# Designing a minibinder against a Burkholderiaceae calcium-binding protein

The target is a calcium-binding protein from Burkholderiaceae, or possibly one domain of it: MATSAVDAKREHRITMEIVVDTYTAEECATAWYCYLEDQLAFPFKARVRQAMTASPLHIGESVTVIALAHDQLCRHAIFVVVRHGTREIVVPLAQLVPVASNRNTREAVADWHYWHDHGYSF

The starting minibinder is: VELSPEELLERARRELEYRAERGLVPAARRLQRELRAAGLDSAEVNRLAVRFIRESFRRFREAQ

The predicted pose of the binder on its target:
């Protein structure tokens, strides 16, 4: 059970609206992908919150998130295309926190962070 | 004349018939845009999109 009113609302949105009644990893991954694509307002600026071995980004760096990666790349986790300097690279959405974005974008990324940080998978 | 949510779902189902499983995400995304254009809020849009996704995967399994 969530420990706060915000956590309870987020748990409800995830379990009852985003992935409700999905049975398979494919269903769950597709539901997440379409939810995030619908809610995220691209482009948005983000800051790196976590270092990851496969990603060249360092904590505190700023990037511009320009799109979700192709759905076939998101079969096990959600990835995004970011602009970093002169390059466009693909990094995990879990690595990033939106900066100065609209509420829908902030809430949708927070939903994904909740899923990822609590060890859920698909 | 605007289509009802159920009419929009049926249109998405027809689109998917032409594209098979590889067309699922494009069809679901178009459905979401059409539902928002019809005035549904984000929670309603998501619930209907998930319903469509689940029905589509069920049909793919049953067709085997």
């Amino acid at each position: 059970m969530a420990t706060s009113a915000v956590d309870a609302k987020r748990e409800h949105r995830i379990t009852m609206e985003i992935v409700v009644d999905t049975y398979t990893a494919e269903e769950c991954a597709t539901a997440w992908y379409c939810y995030l694509e619908d809610q995220l307002a691209f482009p948005f600026k983000a800051r790196v919150r976590q270092a990851m071995t496969a990603s060249p980004l360092h904590i505190g760096e700023s990037v511009t998130v320009i799109a979700l990666a192709h759905d076939q790349l998101c079969r096990h986790a959600i990835f995004v295309v970011v602009r970093h300097g002169t390059r466009e690279i693909v990094v995990p959405l879990a690595q990033l926190v939106p900066v100065a974005s609209n509420r829908n974008t902030r809430e949708a990324v927070a939903d994904w962070h909740y899923w990822h940080d609590h060890g859920y998978s698909f | 004349v605007e289509l009802s949510p159920e009419e929009l779902l049926e249109r998405a189902r027809r689109e998917l018939e032409y594209r098979a499983e590889r067309g699922l995400v494009p069809a679901a995304r178009r459905l979401q845009r059409e539902l928002r254009a019809a005035g549904l809020d984000s929670a309603e849009v998501n619930r209907l999109a998930v319903r469509f996704i689940r029905e589509s995967f069920r049909r793919f399994r049953e067709a085997q």

All structures and binding effects here are computed rather than measured, so they may be mistaken.

## Around the target's Glu17, Asp21 and Glu27

Does the binder attach better with asparagine in place of both Arg47 and Arg54? In the starting design, our first reference, Arg47 grazes the target's Glu17, while Arg54 rests against its Asp21 and hydrogen-bonds to that backbone. No, it is predicted to attach less well. The variant has no reliable docked position, perhaps because it gives up two positive charges beside an acidic surface.

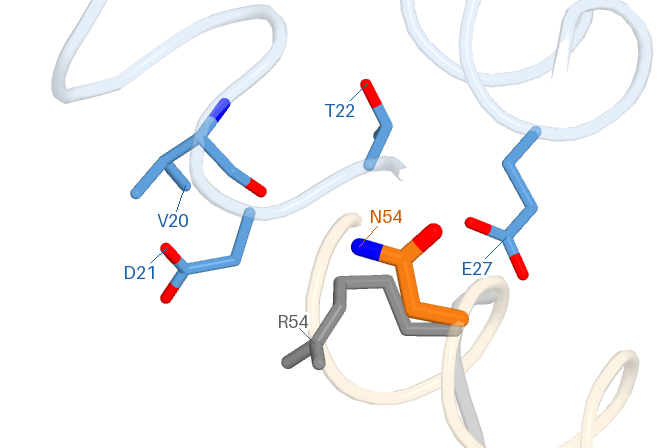
Asparagine (orange) in place of Arg54 (gray), overlaid on the reference pose, with target Val20, Asp21, Thr22 and Glu27 in blue. Here and below, any dashes link polar atoms that lie close in one sampled model; the description keeps to bonds found in a majority of the models.

Is it favourable to put glutamine in place of Ala43, which brushes target Glu17, and serine in place of Arg61, which forms a salt bridge with target Glu27? No, the prediction is unfavourable, and the binder's placement becomes uncertain. Losing the bridge may matter, but the two effects cannot be separated.

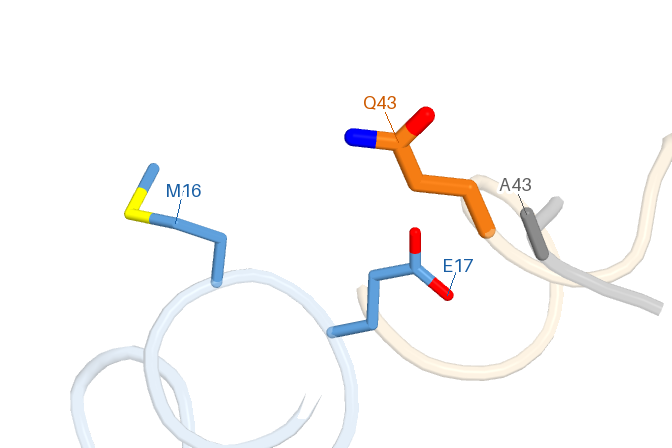
Glutamine in place of Ala43, near target Met16 and Glu17.

## Around the target's Thr30, Cys34 and Asp38, and back to Glu17

Can we put asparagine in place of Gln32 and tyrosine in place of Asn46 without losing binding? Gln32 hydrogen-bonds to the target's Cys34 backbone and touches its Cys34 and Asp38. Asn46 bonds to the target's Glu17 backbone and touches its Tyr35. No, predicted binding drops. No clear pose emerges, and either substitution could have disrupted a backbone hydrogen bond.

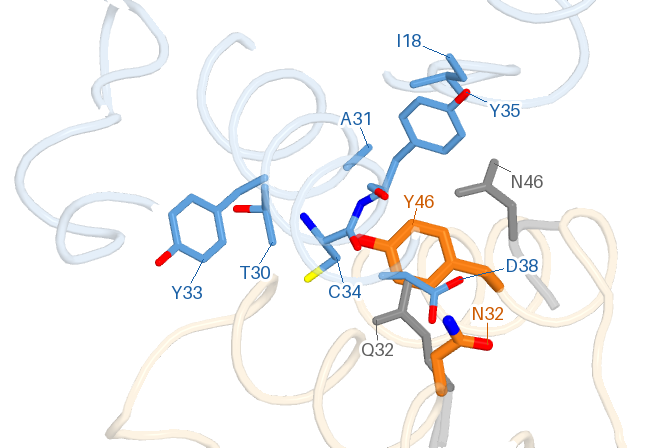
Tyrosine in place of Asn46 and asparagine in place of Gln32, overlaid on the reference pose near target Ile18, Cys34, Tyr35 and Asp38.

Does attachment improve with threonine in place of Ile53, which lies against target Thr30 and Cys34? No, modelled attachment weakens, and the pose is unsettled. Threonine is smaller and more polar, so it probably covers this patch less well.

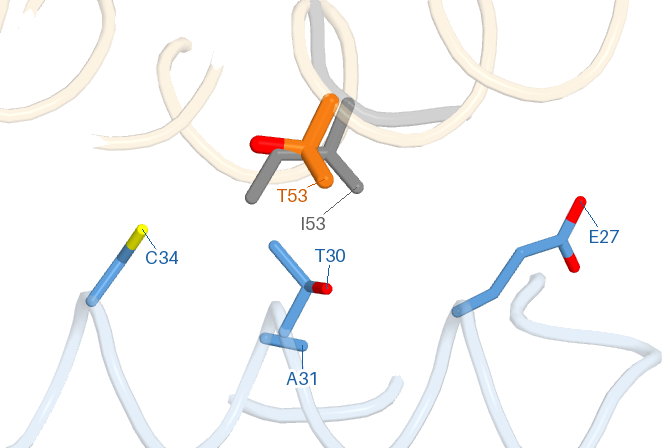
Threonine in place of Ile53, near target Thr30, Ala31 and Cys34.

Is lysine in place of Arg29, together with methionine in place of Val45, favourable? Arg29 touches target Glu37 and Asp38, bonding to the backbone of the first and forming a salt bridge with the second. Val45 only skims that Asp38. The prediction is neutral, so the reference stays. Lys29 bridges to target Glu37 and Met45 leans on target Asp38, while the binder's Gln32, Ile53 and Phe57 lose some packing. Gains and losses may cancel.

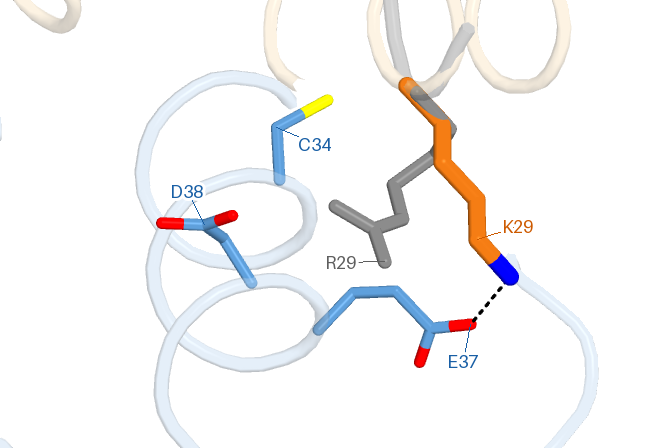
Lysine in place of Arg29, near target Cys34, Glu37 and Asp38.

Is it safe to use tyrosine in place of Ala43, which scarcely reaches target Glu17? Yes, binding is expected to hold steady, though the substitution is not kept. The ring rests on that glutamate, apparently adding little.

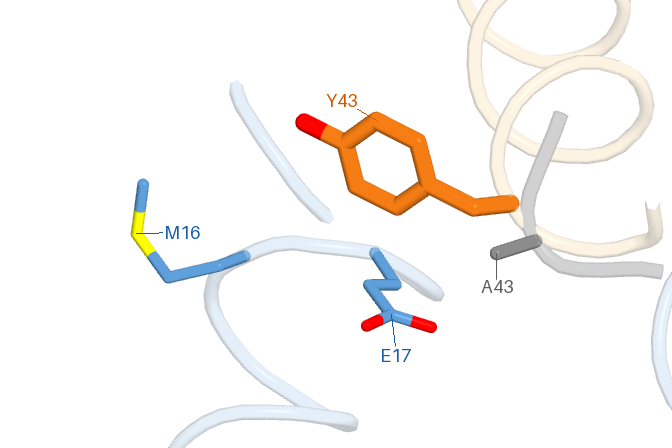
Tyrosine in place of Ala43, near target Met16 and Glu17.

Does the binder hold on better with valine in place of Ile53, the residue against target Thr30 and Cys34? No, its predicted hold is weaker, with no dependable pose. Valine is still hydrophobic but one carbon smaller, which suggests that reach matters here.

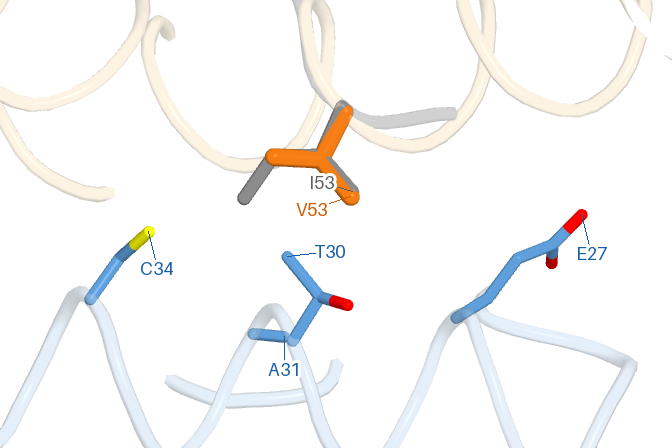
Valine in place of Ile53, near target Thr30, Ala31 and Cys34.

## The target's Ile18 to Thr22 stretch and the adjoining face

Is asparagine in place of Val50 a favourable change? The valine makes only glancing contact with target Glu17, Ile18, Val20, Thr22 and Ala31. Yes, it is predicted to be highly favourable, and this variant becomes the reference. Asn50 hydrogen-bonds to the backbones of target Ile18 and Val20 and sits against target Thr22. Its amide probably satisfies backbone groups that valine cannot. That seems to outweigh losing the binder's Arg61 salt bridge and some packing by its Ile53 and Phe57.

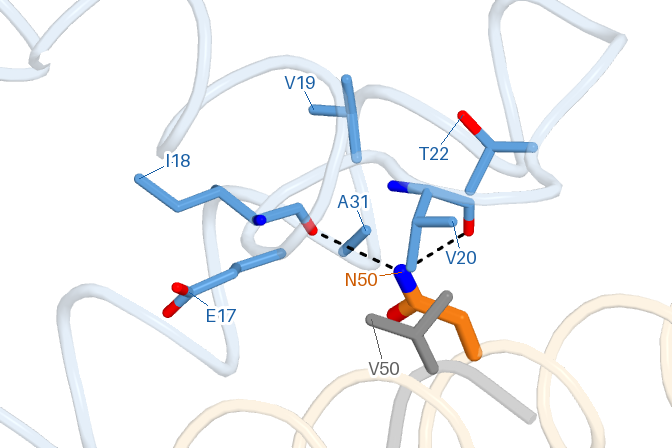
Asparagine in place of Val50, near target Ile18, Val20 and Thr22.

Can we keep binding with asparagine in place of Val25 and glycine in place of Ala43? Val25 nestles against target Tyr33 and Asp71, and Ala43 now rests on target Glu17. No, predicted binding falls sharply, leaving no convincing pose. Asparagine may spoil a nonpolar contact, glycine may loosen its helix, or both.

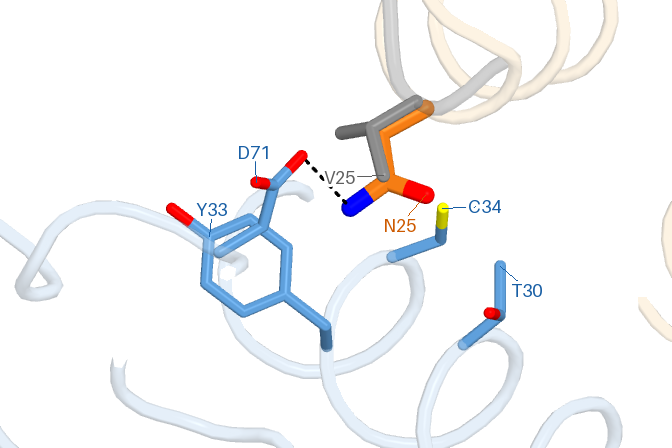
Asparagine in place of Val25, near target Tyr33 and Asp71.

Does tryptophan in place of Ile53, which now leans on target Thr30, improve attachment? No, computed attachment is far poorer, and the binder cannot be placed reliably. The bulky ring probably does not fit. Taken with threonine and valine, it points to a space about the size of isoleucine.

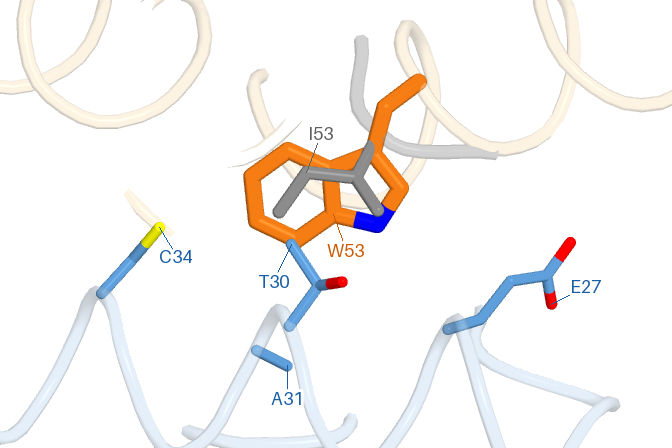
Tryptophan in place of Ile53, near target Glu27, Thr30, Ala31 and Cys34.

## Along the target's helix from Glu26 to Asp38

Is histidine favourable in place of Phe57, whose ring lies across target Glu26 and Glu27? No, it is predicted to be unfavourable. His57 keeps both contacts and adds a hydrogen bond to target Thr30, so the contacts alone do not explain the drop. A smaller, more polar ring may cover the surface less well.

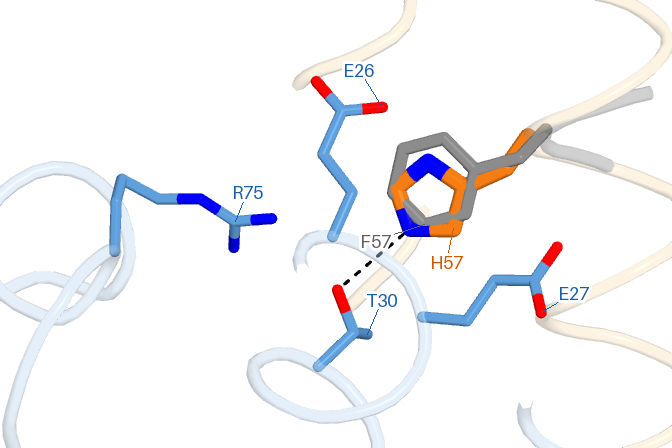
Histidine in place of Phe57, near target Glu26, Glu27, Thr30 and Arg75.

Can tyrosine go in place of Phe57, over the same two target glutamates, without costing binding? Yes, binding is expected to improve, and this variant is the new reference. Tyr57 keeps those contacts, adds packing against target Thr30, and hydrogen-bonds to target Thr30 and Arg75. The likely advantage is gaining a hydroxyl while keeping the full six-membered ring.

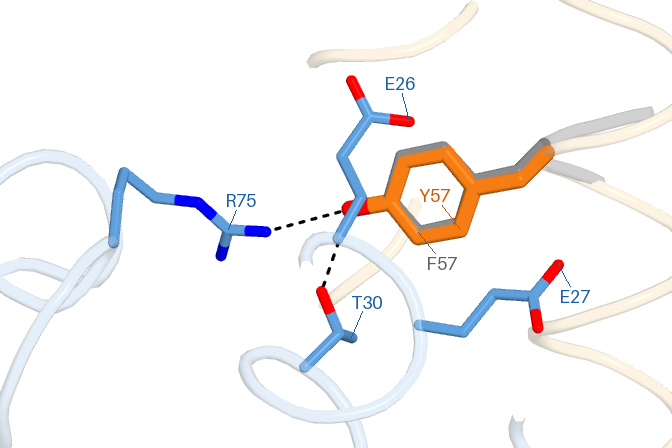
Tyrosine in place of Phe57, near target Glu26, Glu27, Thr30 and Arg75.

Does the binder attach better with valine in place of Ala28, which just brushes target Cys34? No, predicted attachment is about as before, and alanine stays. Val28 meets that cysteine and the binder's Ile53 reaches target Ala31, but Tyr57 loses its packing against target Thr30. It looks like an even trade.

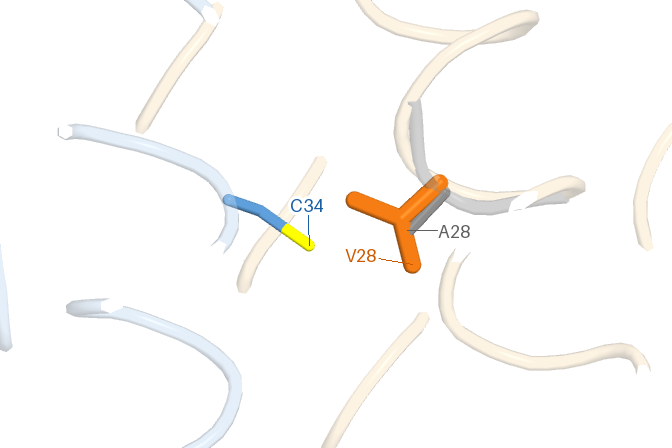
Valine in place of Ala28, near target Cys34.

Is alanine in place of Arg29, with glutamate in place of Asn50, favourable? Arg29 touches target Cys34, Glu37 and Asp38, forming a salt bridge with the last, while Asn50 bonds to the target's Ile18 and Val20 backbone. No, the pair is predicted to be very unfavourable, and no trustworthy pose remains. Alanine cannot form the bridge, and glutamate brings negative charge without asparagine's hydrogen-bond donor. Either could be responsible.

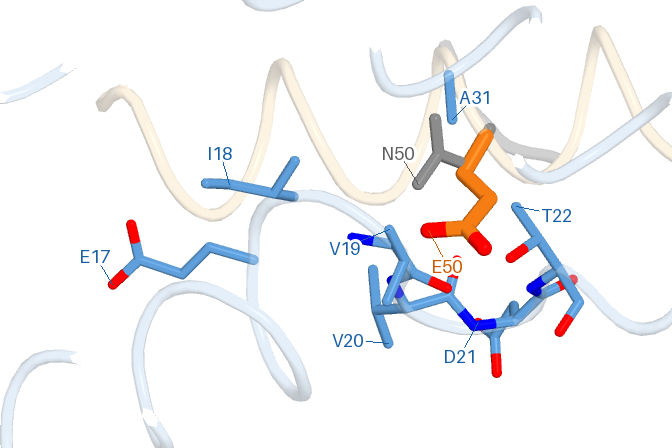
Glutamate in place of Asn50, overlaid on the reference pose near target Ile18, Val20, Asp21 and Thr22.

Can we safely put tyrosine in place of Arg29, a salt-bridge partner of target Asp38? No, binding is expected to drop. Tyr29 touches only target Glu37. Since the earlier variant containing lysine held steady, positive charge probably matters beside this acidic pair.

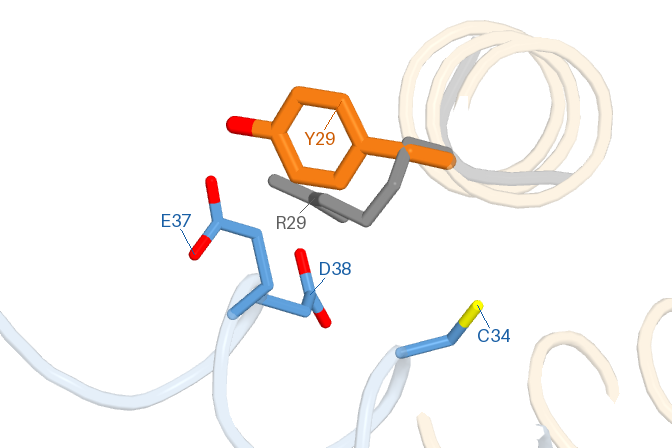
Tyrosine in place of Arg29, near target Cys34, Glu37 and Asp38.

Is attachment better with leucine in place of Tyr57, which covers target Glu26, Glu27 and Thr30 and bonds to target Thr30 and Arg75? No, modelled attachment is worse. Leu57 keeps only the glutamate contacts, and the binder's Ile53 loses a contact with target Glu27. Both the ring and its hydroxyl are probably missed.

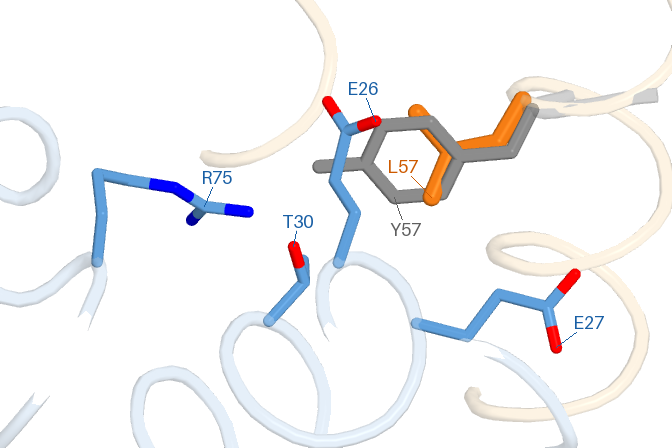
Leucine in place of Tyr57, near target Glu26, Glu27, Thr30 and Arg75.

## The binder's loops and the target's Glu17 and Tyr33

Is glycine in place of Ala20, together with lysine in place of Ala43, favourable? Ala20 sits in a binder loop with no lasting target contact, while Ala43 touches target Glu17. Yes, the prediction is favourable, and both substitutions enter the reference. Gly20 still makes no lasting contact and Lys43 rests on the same glutamate, so the contacts do not explain the gain. Lysine may complement the acidic surface, or glycine may ease the loop, but neither is tested alone.

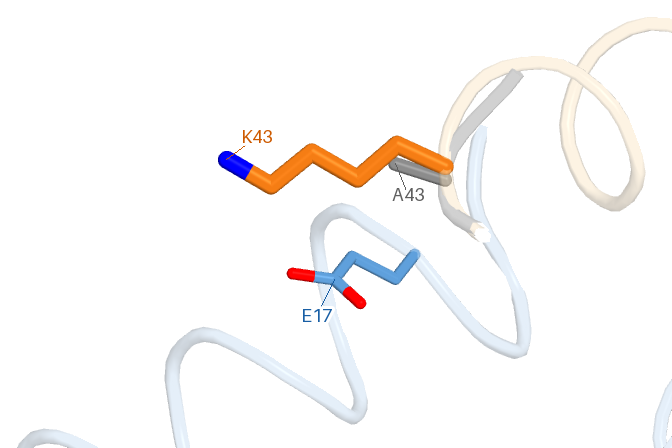
Lysine in place of Ala43, near target Glu17.

Can threonine go in place of Ser4, a binder loop residue with no regular target contact, without harming binding? Yes, predicted binding holds steady, and the reference is unchanged. Thr4 does not engage the target either, which is probably why.

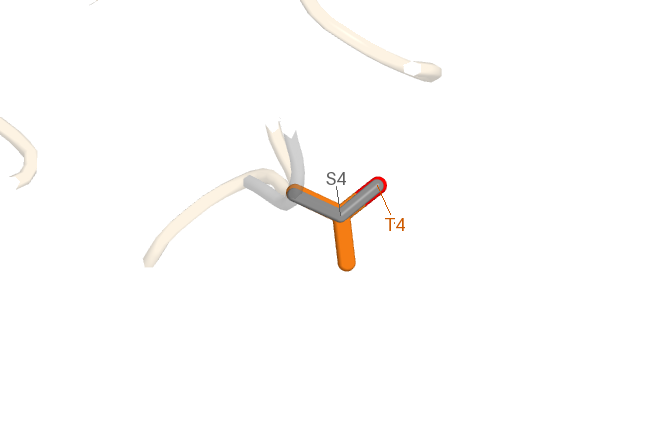
Threonine in place of Ser4, with no target residue close enough to show.

Does the binder attach better with methionine in place of Val25, which sits against target Tyr33 and Asp71? No, it is predicted to attach far less well. Met25 keeps those contacts and adds target Thr30 and Cys34, but the binder's Arg29 leaves target Cys34 and Asp38 and bridges to target Glu37 instead. The longer side chain may crowd this patch. The switched bridge is unlikely to be the whole explanation, since the Lys29 variant tolerates a similar switch.

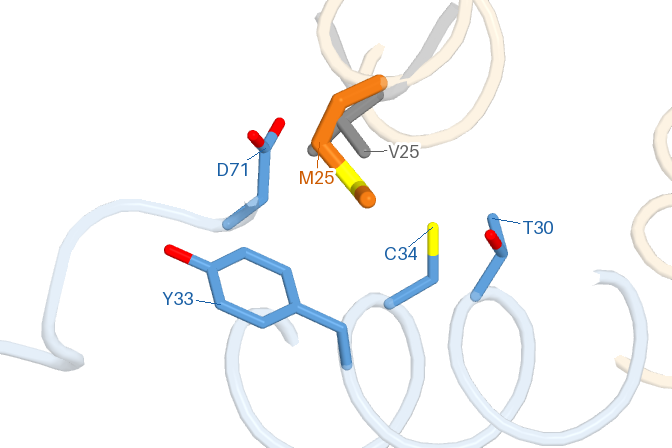
Methionine in place of Val25, near target Thr30, Tyr33, Cys34 and Asp71.

## The whole interface

The best design carries Gly20, Lys43, Asn50 and Tyr57. Its interface is modelled with confidence, and it is predicted to bind far better than the starting design.

Its sequence is: VELSPEELLERARRELEYRGERGLVPAARRLQRELRAAGLDSKEVNRLANRFIRESYRRFREAQ

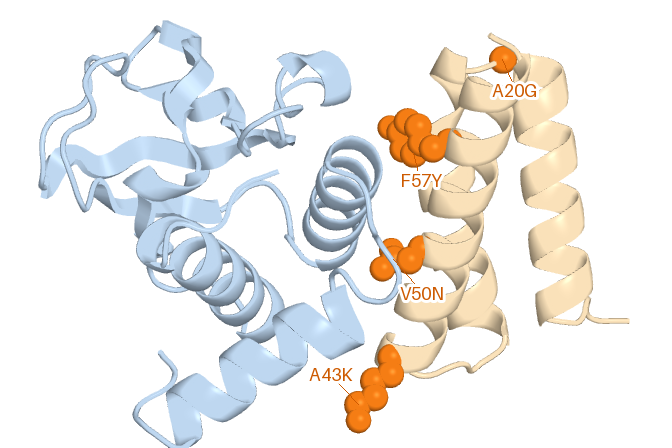
The final complex, with the target in pale blue, the binder in pale orange and the substituted side chains as orange spheres.

The predictions favour well-placed hydrogen bonds at two binder positions: asparagine at 50, for the target's Ile18 and Val20 backbone, and tyrosine at 57, for its Thr30 and Arg75. They also favour closely fitted hydrophobic side chains, with isoleucine at 53 against target Thr30 and valine at 25 against target Tyr33 and Asp71.

Around these, the predictions favour positive charge facing the acidic surface. In the final model, the binder's Arg29 and Arg36 bridge to target Asp38, and Arg61 again bridges to target Glu27. Arg54 lies against target Tyr23 and Glu27, and Lys43 against target Glu17. Two binder amides complete the interface, with Gln32 against target Cys34 and Asp38, and Asn46 bonded to the target's Glu17 backbone.

The predictions argue against shrinking or greatly enlarging the binder's Ile53, lengthening Val25 to methionine, removing the charge of Arg29, or using histidine or leucine at 57. An added contact is not enough in itself, as both His57 and Met25 gain contacts while losing predicted binding.